The target is small ribosomal subunit protein uS15: MPITKEEKQKVIQEFARFPGDTGSTEVQVALLTLRINRLSEHLKVHKKDHHSHRGLLMMVGQRRRLLRYLQREDPERYRALIEKLGIRG

The starting binder is a nanobody: QVQLQESGGGLVEAGGSLRLSCLGSGLSSRIGSAGWFRQAPGKEREFVASISYFGDITNYADSVKGRFTISRDNAKNTVYLQMSSLKPEDTAVYYCAGDFPSSPVVWGQGTQVTVSS

Folding the sequences together gives this model.
């Protein structure tokens, strides 16, 4: 299931640092988390979809890099973000 | 304390161009995600453009797409707005906003852009 424009906009509005912000670390991590969760549910049903599994691993790696950057630069924002998204702390 | 300072505003004829700059300063003053906003007299402040820290993600208001370009030079801690094909309705005070580590979002004081017909 592709992610809709409305789903993306809702996530952007929730995580934006200022009105119109589509590129802050929080927004990028939140959008990746939406995509990761959607693809992970897909792969529970389609266990032999190796192309999608590779895509999942790439997105998880990209999210990890962004989280490491945020943790280094602003640990308080990092903790708030991982708590809000319910991901590893 | 971190600060943002806009510059480059002025009076320009319709169809002309201006380049606005937004310089980050202060201790630990690296601008993160940033944006440009504008406010005409009697109107609400409106979004113009935004840019990610790495510069790879940009966003524009529909009213400025194709005419304005946001960019940044992190070595100079500066965000830019290149404005082209200016129209009288672009007349406004232009504000820069940016996030900083361990700080709330910061706004500059604004720079006036006036486009004459």
């Amino acid at each position: 299931m592709p992610i809709t424009k409305e789903e993306k906009q809702k996530v952007i509005q929730e995580f934006a640092r200022f009105p119109g912000d589509t590129g802050s670390t929080e927004v990028q991590v939140a959008l990746l988390t939406l995509r990761i969760n959607r693809l992970s549910e897909h792969l529970k049903v389609h266990k032999k979809d190796h192309h999608s599994h590779r895509g999942l691993l790439m997105m998880v790696g990209q999210r990890r890099r962004l989280l490491r950057y945020l943790q280094r630069e602003d640990p308080e924002r990092y903790r708030a973000l991982i708590e809000k998204l319910g991901i590893r702390g | 304390q971190v600060q943002l300072q806009e510059s480059g505003g002025g009076l320009v004829e319709a169809g002309g161009s201006l380049r606005l700059s937004c310089l980050g300063s202060g201790l630990s003053s690296r601008i993160g995600s940033a944006g440009w906003f504008r406010q005409a007299p009697g109107k609400e402040r409106e979004f113009v453009a935004s840019i990610s820290y790495f510069g790879d993600i940009t966003n524009y208001a529909d009213s400025v797409k194709g005419r304005f370009t946001i960019s940044r030079d992190n070595a100079k801690n500066t965000v830019y707005l290149q404005m082209s094909s200016l129209k009288p309705e672009d007349t406004a005070v232009y504000y820069c906003a940016g996030d900083f580590p361990s700080s709330p979002v910061v706004w500059g004081q604004g720079t006036q852009v006036t486009v004459s017909s």

The site spans a target loop from R17 to S24, the helix after it, and a second patch from L66 to R77. The binder's framework residues F37 and F47 rest against the target loop, while its three binding loops, CDR1 to CDR3, spread across the site. Numbering is sequential along each chain, with no antibody scheme.

All structures and binding outcomes here are computed predictions, not measurements. Each candidate alters the current lead, initially the starting binder, and its changes are kept only if it takes the lead.

## Candidate 1

Imagine changing N to Y at position 59 and D to I at position 99. Binder N59 hydrogen-bonds to the target's G20 backbone, and D99 forms salt bridges with target R17 and R77. How would affinity compare?

Result: Lower predicted affinity, with no reliable pose. Isoleucine cannot form salt bridges, a plausible cause, though the tyrosine may contribute.

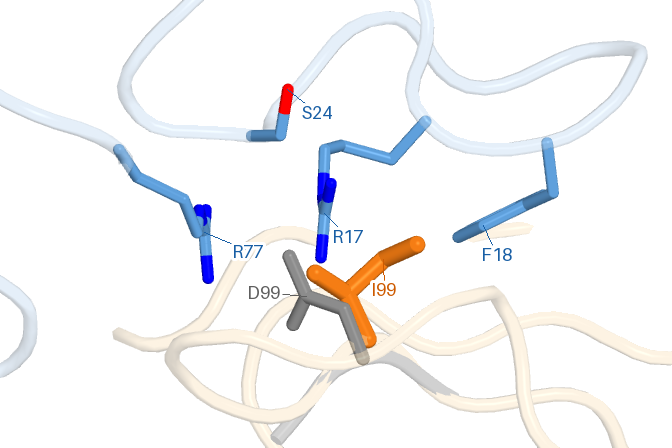
D to I at position 99, overlaid on the earlier pose, with the old side chain gray, the new orange, and target residues including R17 and R77 blue. Throughout, dashed lines are the polar contacts of just the one model drawn; the text goes by what most predictions agree on, which may be fewer bonds.

## Candidate 2

Binder G35 grazes target F18, and D99 pairs with the two target arginines. Is binding lost with G to T at position 35 and D to I at position 99?

Result: Yes, predicted binding declines, and placement is uncertain. Suspicion falls again on the missing charge, but that change is never tested alone.

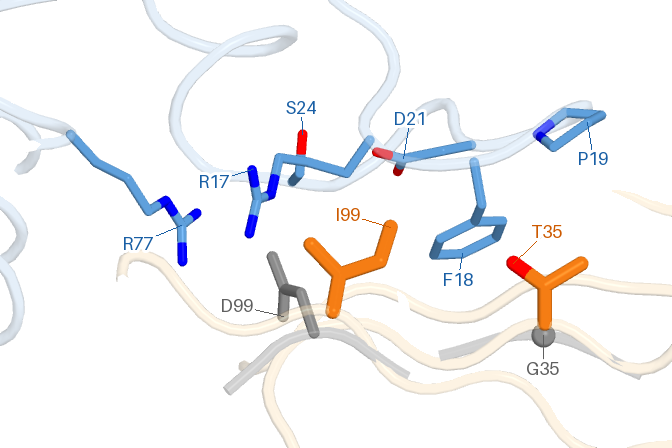
G to T at position 35 and D to I at position 99, on the earlier pose beside target R17, F18 and R77.

## Candidate 3

Binder A34 only brushes target F18, as F100 does target D74 and R77. Do A to Y at position 34 and F to E at position 100 leave binding better or worse?

Result: Worse, by prediction, with no dependable pose. Such faint original contacts do not explain the decline.

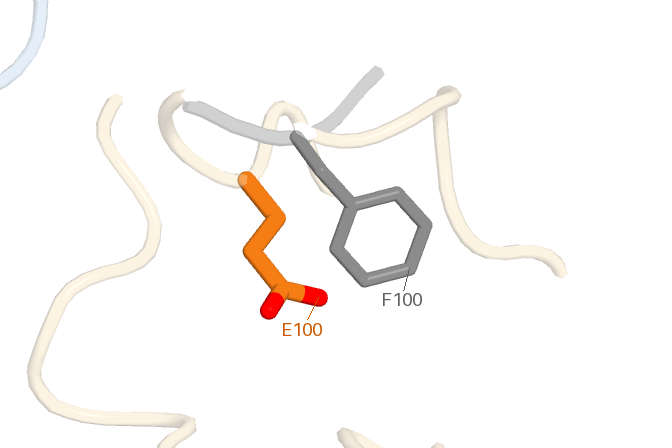
F to E at position 100, with no target residue near enough to draw.

## Candidate 4

Imagine Y to L at position 53 and P to Y at position 101. Binder Y53 lies against target Y69, while P101 skims target E73 and D74. How would affinity compare?

Result: Higher predicted affinity, making this the current lead. L53 keeps the contact with target Y69. Y101 hydrogen-bonds to target T25 and nestles among Y69, L70, E73 and R77. Covering that patch may outweigh the backbone hydrogen bonds lost at binder S102 and S103, though leucine could also help.

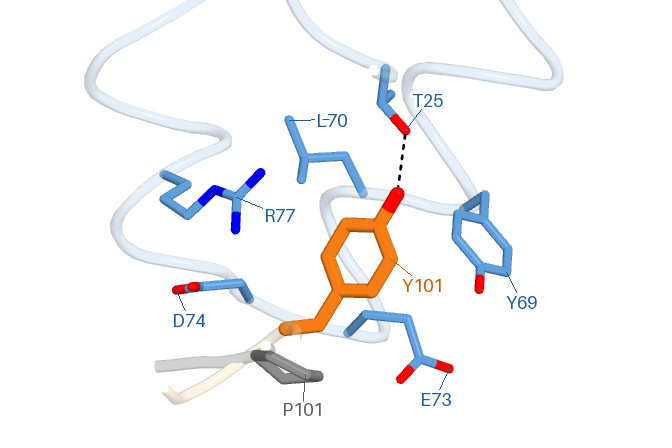
P to Y at position 101, with target T25, Y69, L70, E73 and R77.

## Candidate 5

Binder S50 touches target F18 and hydrogen-bonds to the G20 backbone, while binder Y101 links target T25 with the Y69 patch. Is binding lost with S to T at position 50 and Y to G at position 101?

Result: Yes, predicted binding falls sharply, and no clear pose emerges. Glycine removes the ring and may loosen CDR3, while threonine may crowd the target loop.

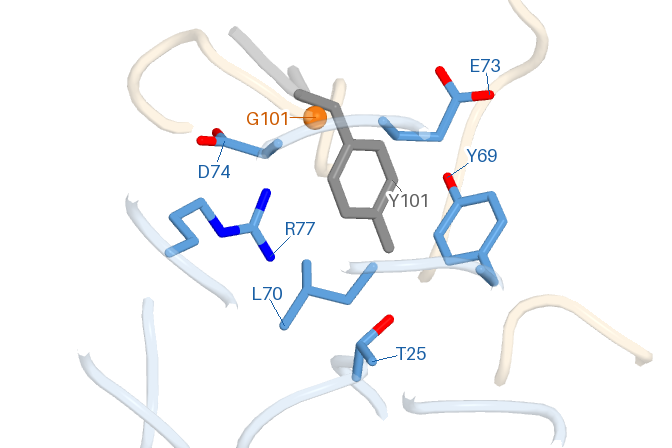
Y to G at position 101, with target T25, Y69 and E73.

## Candidate 6

Binder G35 lightly meets target F18, and S52 sits against target G23. Do G to K at position 35 and S to T at position 52 leave binding better or worse?

Result: Far worse in the prediction, without a trustworthy pose. Both changes add bulk where the target loop probably leaves little room.

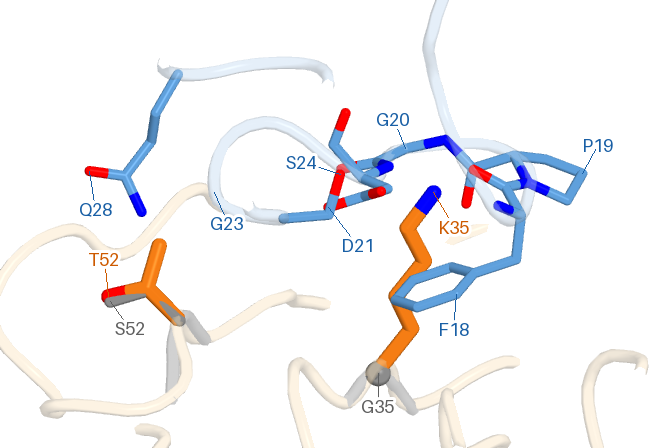
G to K at position 35 and S to T at position 52, on the earlier pose beside target F18 and G23.

## Candidate 7

Imagine S to R at position 52 and S to N at position 102. Binder S52 contacts target G23, and S102 grazes target E73 and D74. How would affinity compare?

Result: Much lower predicted affinity, with uncertain placement. Arginine may be too large for the close approach to target G23, although asparagine's share is unknown.

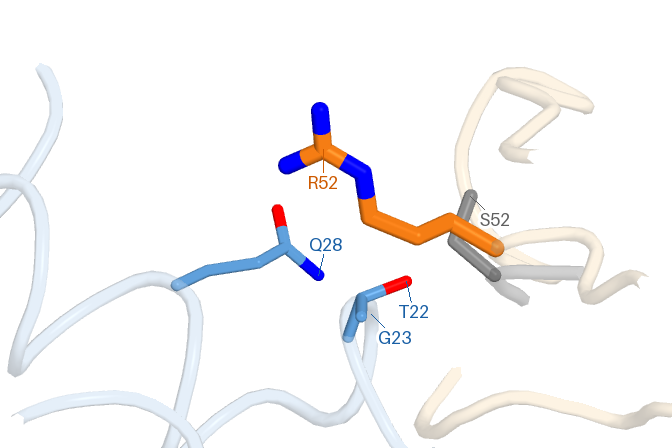
S to R at position 52, with target T22, G23 and Q28.

## Candidate 8

Binder S33 rests on target S24, and A34 brushes target F18. Is binding lost with S to Y at position 33 and A to M at position 34?

Result: Yes, modelled binding drops steeply, leaving no convincing pose. Two larger side chains may hold CDR1 away from the target loop.

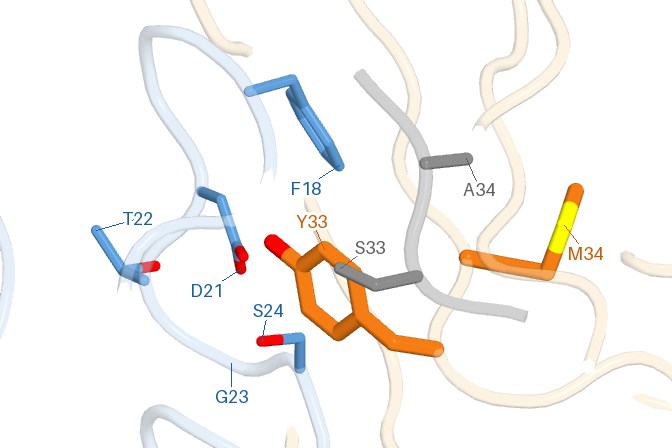
S to Y at position 33 and A to M at position 34, with target F18, D21 and S24.

## Candidate 9

Binder G35 just reaches target F18, and L53 leans on target Y69. Do G to R at position 35 and L to M at position 53 leave binding better or worse?

Result: Far worse, as computed, with no reliable pose. Methionine is a mild substitute for leucine, so crowding by arginine seems the likelier cause.

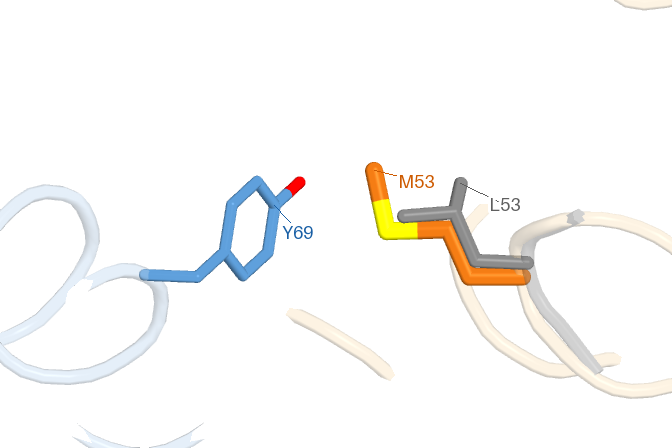
L to M at position 53, on the earlier pose beside target Y69.

## Candidate 10

Imagine S to N at position 52 and N to S at position 59. Binder S52 touches target G23, while N59 hydrogen-bonds to the target's G20 backbone and contacts T22. How would affinity compare?

Result: Lower predicted affinity. Contacts with target G23 and T22 survive, but the G20 bond disappears, probably because serine is too short.

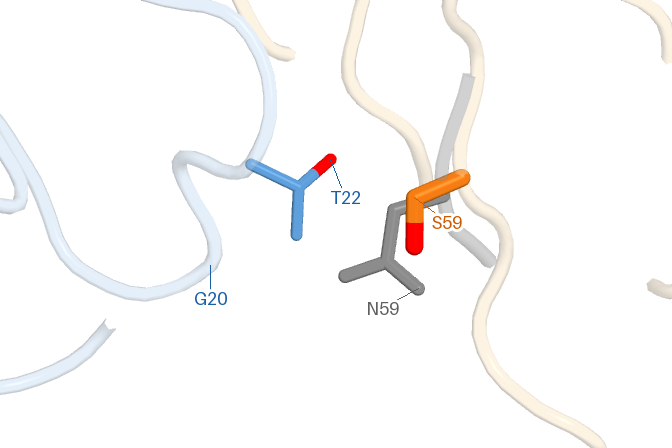
N to S at position 59, with target G20 and T22.

## Candidate 11

Binder S33 lies against target S24, and T58 scarcely meets target T22. Is binding lost with S to A at position 33 and T to P at position 58?

Result: No, predicted binding improves, and this becomes the current lead. A33 contacts both target F18 and S24, and binder S102 regains its backbone bond to target D74. Alanine's methyl may suit the aromatic ring. P58 makes no lasting contact but could stiffen CDR2.

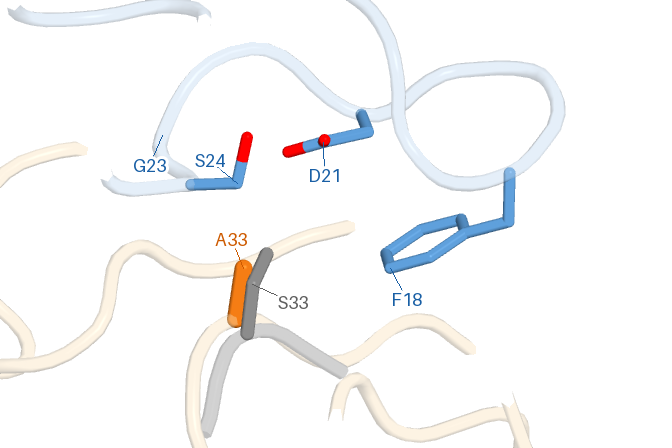
S to A at position 33, with target F18 and S24.

## Candidate 12

Binder L53 touches target Y69, while Y101 hydrogen-bonds to target T25 and covers the patch from Y69 to R77. Do L to Y at position 53 and Y to P at position 101 leave binding better or worse?

Result: Far worse, by prediction, with no settled pose. This reversal of candidate 4 supports that pair's value without separating its members.

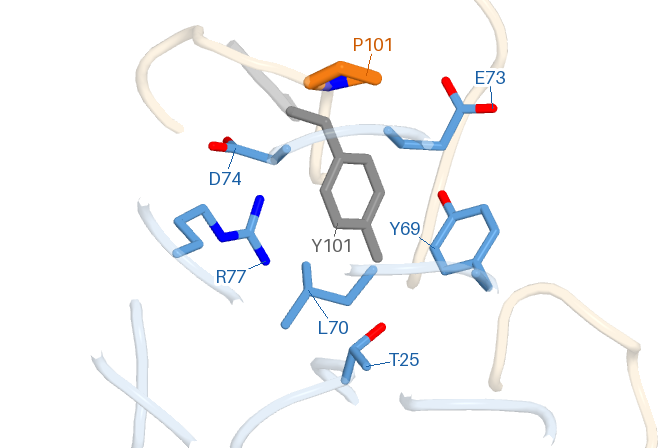
Y to P at position 101, with target T25, Y69 and R77.

## Candidate 13

Imagine S to G at position 52 and D to E at position 99. Binder S52 meets target G23, and D99 bridges target R17 and R77, close to E26. How would affinity compare?

Result: Much lower predicted affinity, and placement is unclear. The charge is retained, but glutamate's extra length may spoil the salt bridges, or glycine may make CDR2 too flexible.

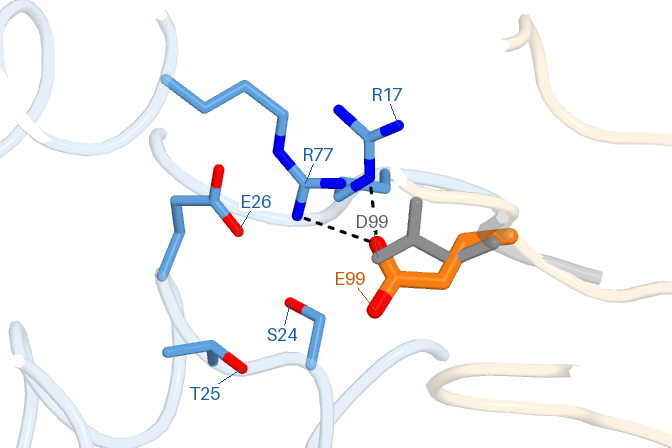
D to E at position 99, with target R17, E26 and R77.

## Candidate 14

Binder Y101 contacts target T25 and the Y69 patch, and the backbone of binder S102 hydrogen-bonds to target D74. Is binding lost with Y to P at position 101 and S to R at position 102?

Result: No, a gain is predicted, giving a new current lead. P101 rests on target E73. R102 keeps the backbone bond, lies along target D74 and hydrogen-bonds to the E73 backbone. Binder L53 and S103 gain backbone bonds to target Q28 and R17 respectively, and F54 reaches target L66. Arginine plausibly suits this acidic edge, and the wider adjustments may repay the lost ring.

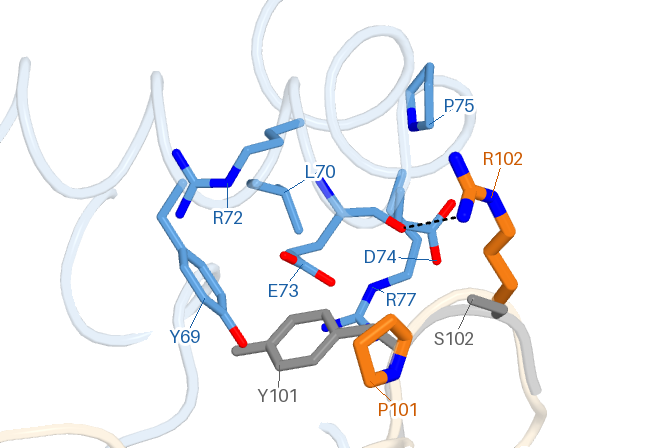
Y to P at position 101 and S to R at position 102, with target Y69, E73 and D74.

## Candidate 15

Binder A33 touches target F18 and S24, while R102 engages target E73 and D74. Do A to S at position 33 and R to S at position 102 leave binding better or worse?

Result: Worse, as modelled. S33 keeps both contacts and adds a hydrogen bond to target D21, but S102 retains only its backbone bond to target D74. Binder L53 and N59 lose their bonds to target Q28 and G20. Together, these losses probably outweigh the new bond.

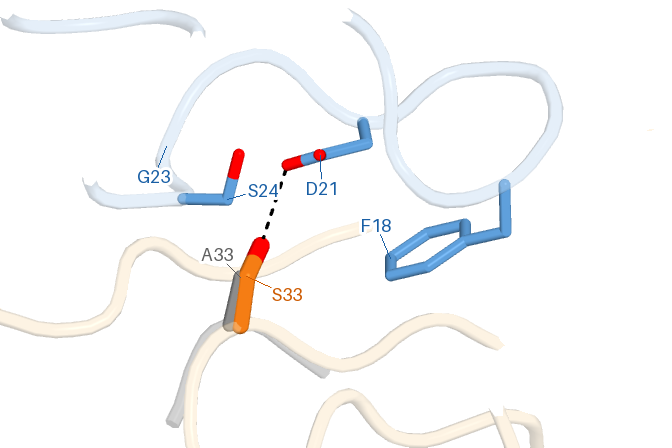
A to S at position 33, with target F18, D21 and S24.

## Candidate 16

Imagine A to T at position 33 and L to R at position 53. Binder A33 meets target F18 and S24. Binder L53 leans on target Y69 and bonds through its backbone to G23 and Q28. How would affinity compare?

Result: Lower predicted affinity. T33 preserves its contacts, but R53 trades leucine's for a hydrogen bond to target Y69, and binder F54 leaves target L66. CDR2 seems to sit less well, despite new contacts from binder R30 and I57.

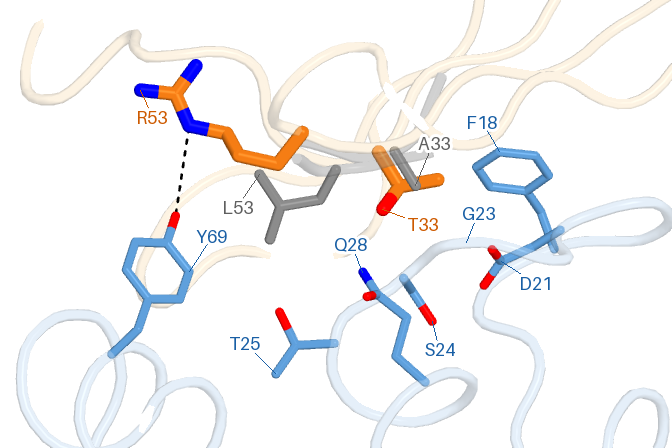
A to T at position 33 and L to R at position 53, with target F18, S24, Q28 and Y69.

## Candidate 17

Binder F54 presses against target L66 and Y69, and V105 against target R17 and F18. Is binding lost with F to D at position 54 and V to T at position 105?

Result: Yes, predicted binding declines greatly. T105 still touches target F18 and hydrogen-bonds to the R17 backbone, but binder D54 finds no stable partner and L53 loses its backbone bonds. Replacing a ring with a charge at a hydrophobic patch is probably the larger cost.

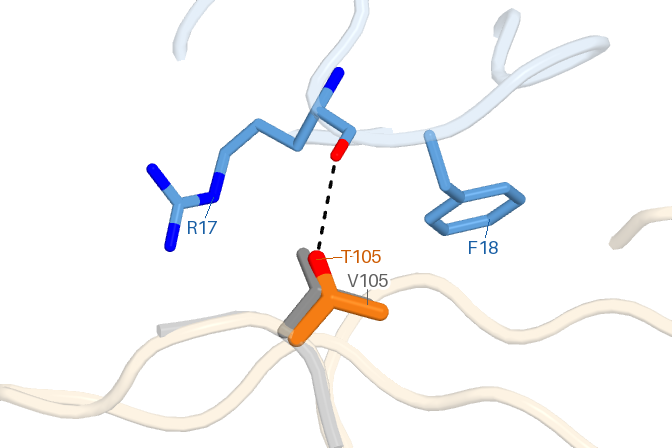
V to T at position 105, with target R17 and F18.

## Candidate 18

Binder L53 engages target G23, Q28 and Y69, while R102 holds target E73 and D74. Do L to F at position 53 and R to S at position 102 leave binding better or worse?

Result: Worse, by prediction. F53 contacts target L66 and Y69, while binder F54 loses Y69 and takes over the bond to target Q28. S102 keeps the hydrogen bonds but not the packing against target D74, and binder N59 loses its bond to target G20. Competition between neighbouring rings, the missing arginine, or both could be responsible.

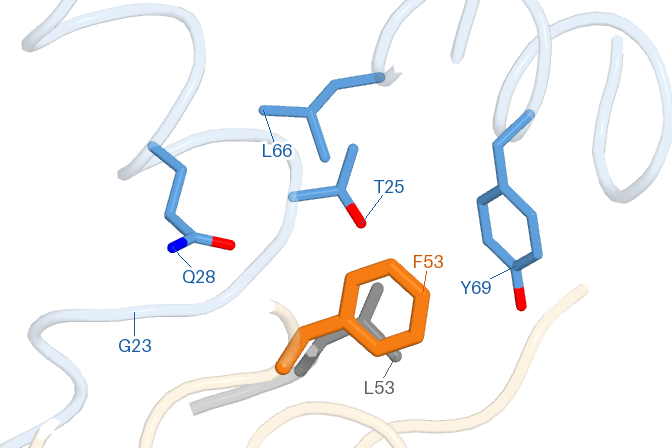
L to F at position 53, with target G23, Q28, L66 and Y69.

## What the predictions favor

The best design overall is candidate 14: QVQLQESGGGLVEAGGSLRLSCLGSGLSSRIGAAGWFRQAPGKEREFVASISLFGDIPNYADSVKGRFTISRDNAKNTVYLQMSSLKPEDTAVYYCAGDFPRSPVVWGQGTQVTVSS

It carries S to A at position 33, Y to L at position 53, T to P at position 58 and S to R at position 102. Its predicted binding is far better than the starting binder's, with moderate confidence in the modelled interface.

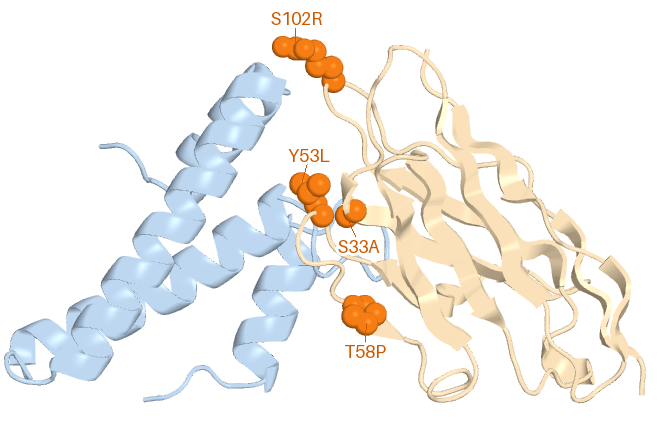
The final complex, with the target pale blue, the binder pale orange, and side chains that differ from the start as orange spheres.

Because changes come in pairs, preferences at single positions are inferences. Against the target loop, the predictions favor small binder residues, A33, G35, S50 and S52, with N59 reaching the target's G20 backbone and binder F37, F47 and V105 supplying nonpolar contact. Target L66 and Y69 suit the hydrophobic pair L53 and F54.

In CDR3, they favor aspartate at position 99, between target R17 and R77, and arginine at position 102, beside target E73 and D74. Position 101 can offer a broad tyrosine contact, or be proline when accompanied by L53 and R102.

The predictions argue against adding bulk at binder positions 33 to 35 or 52, placing charge at 53 or 54, and altering the charge or reach of D99.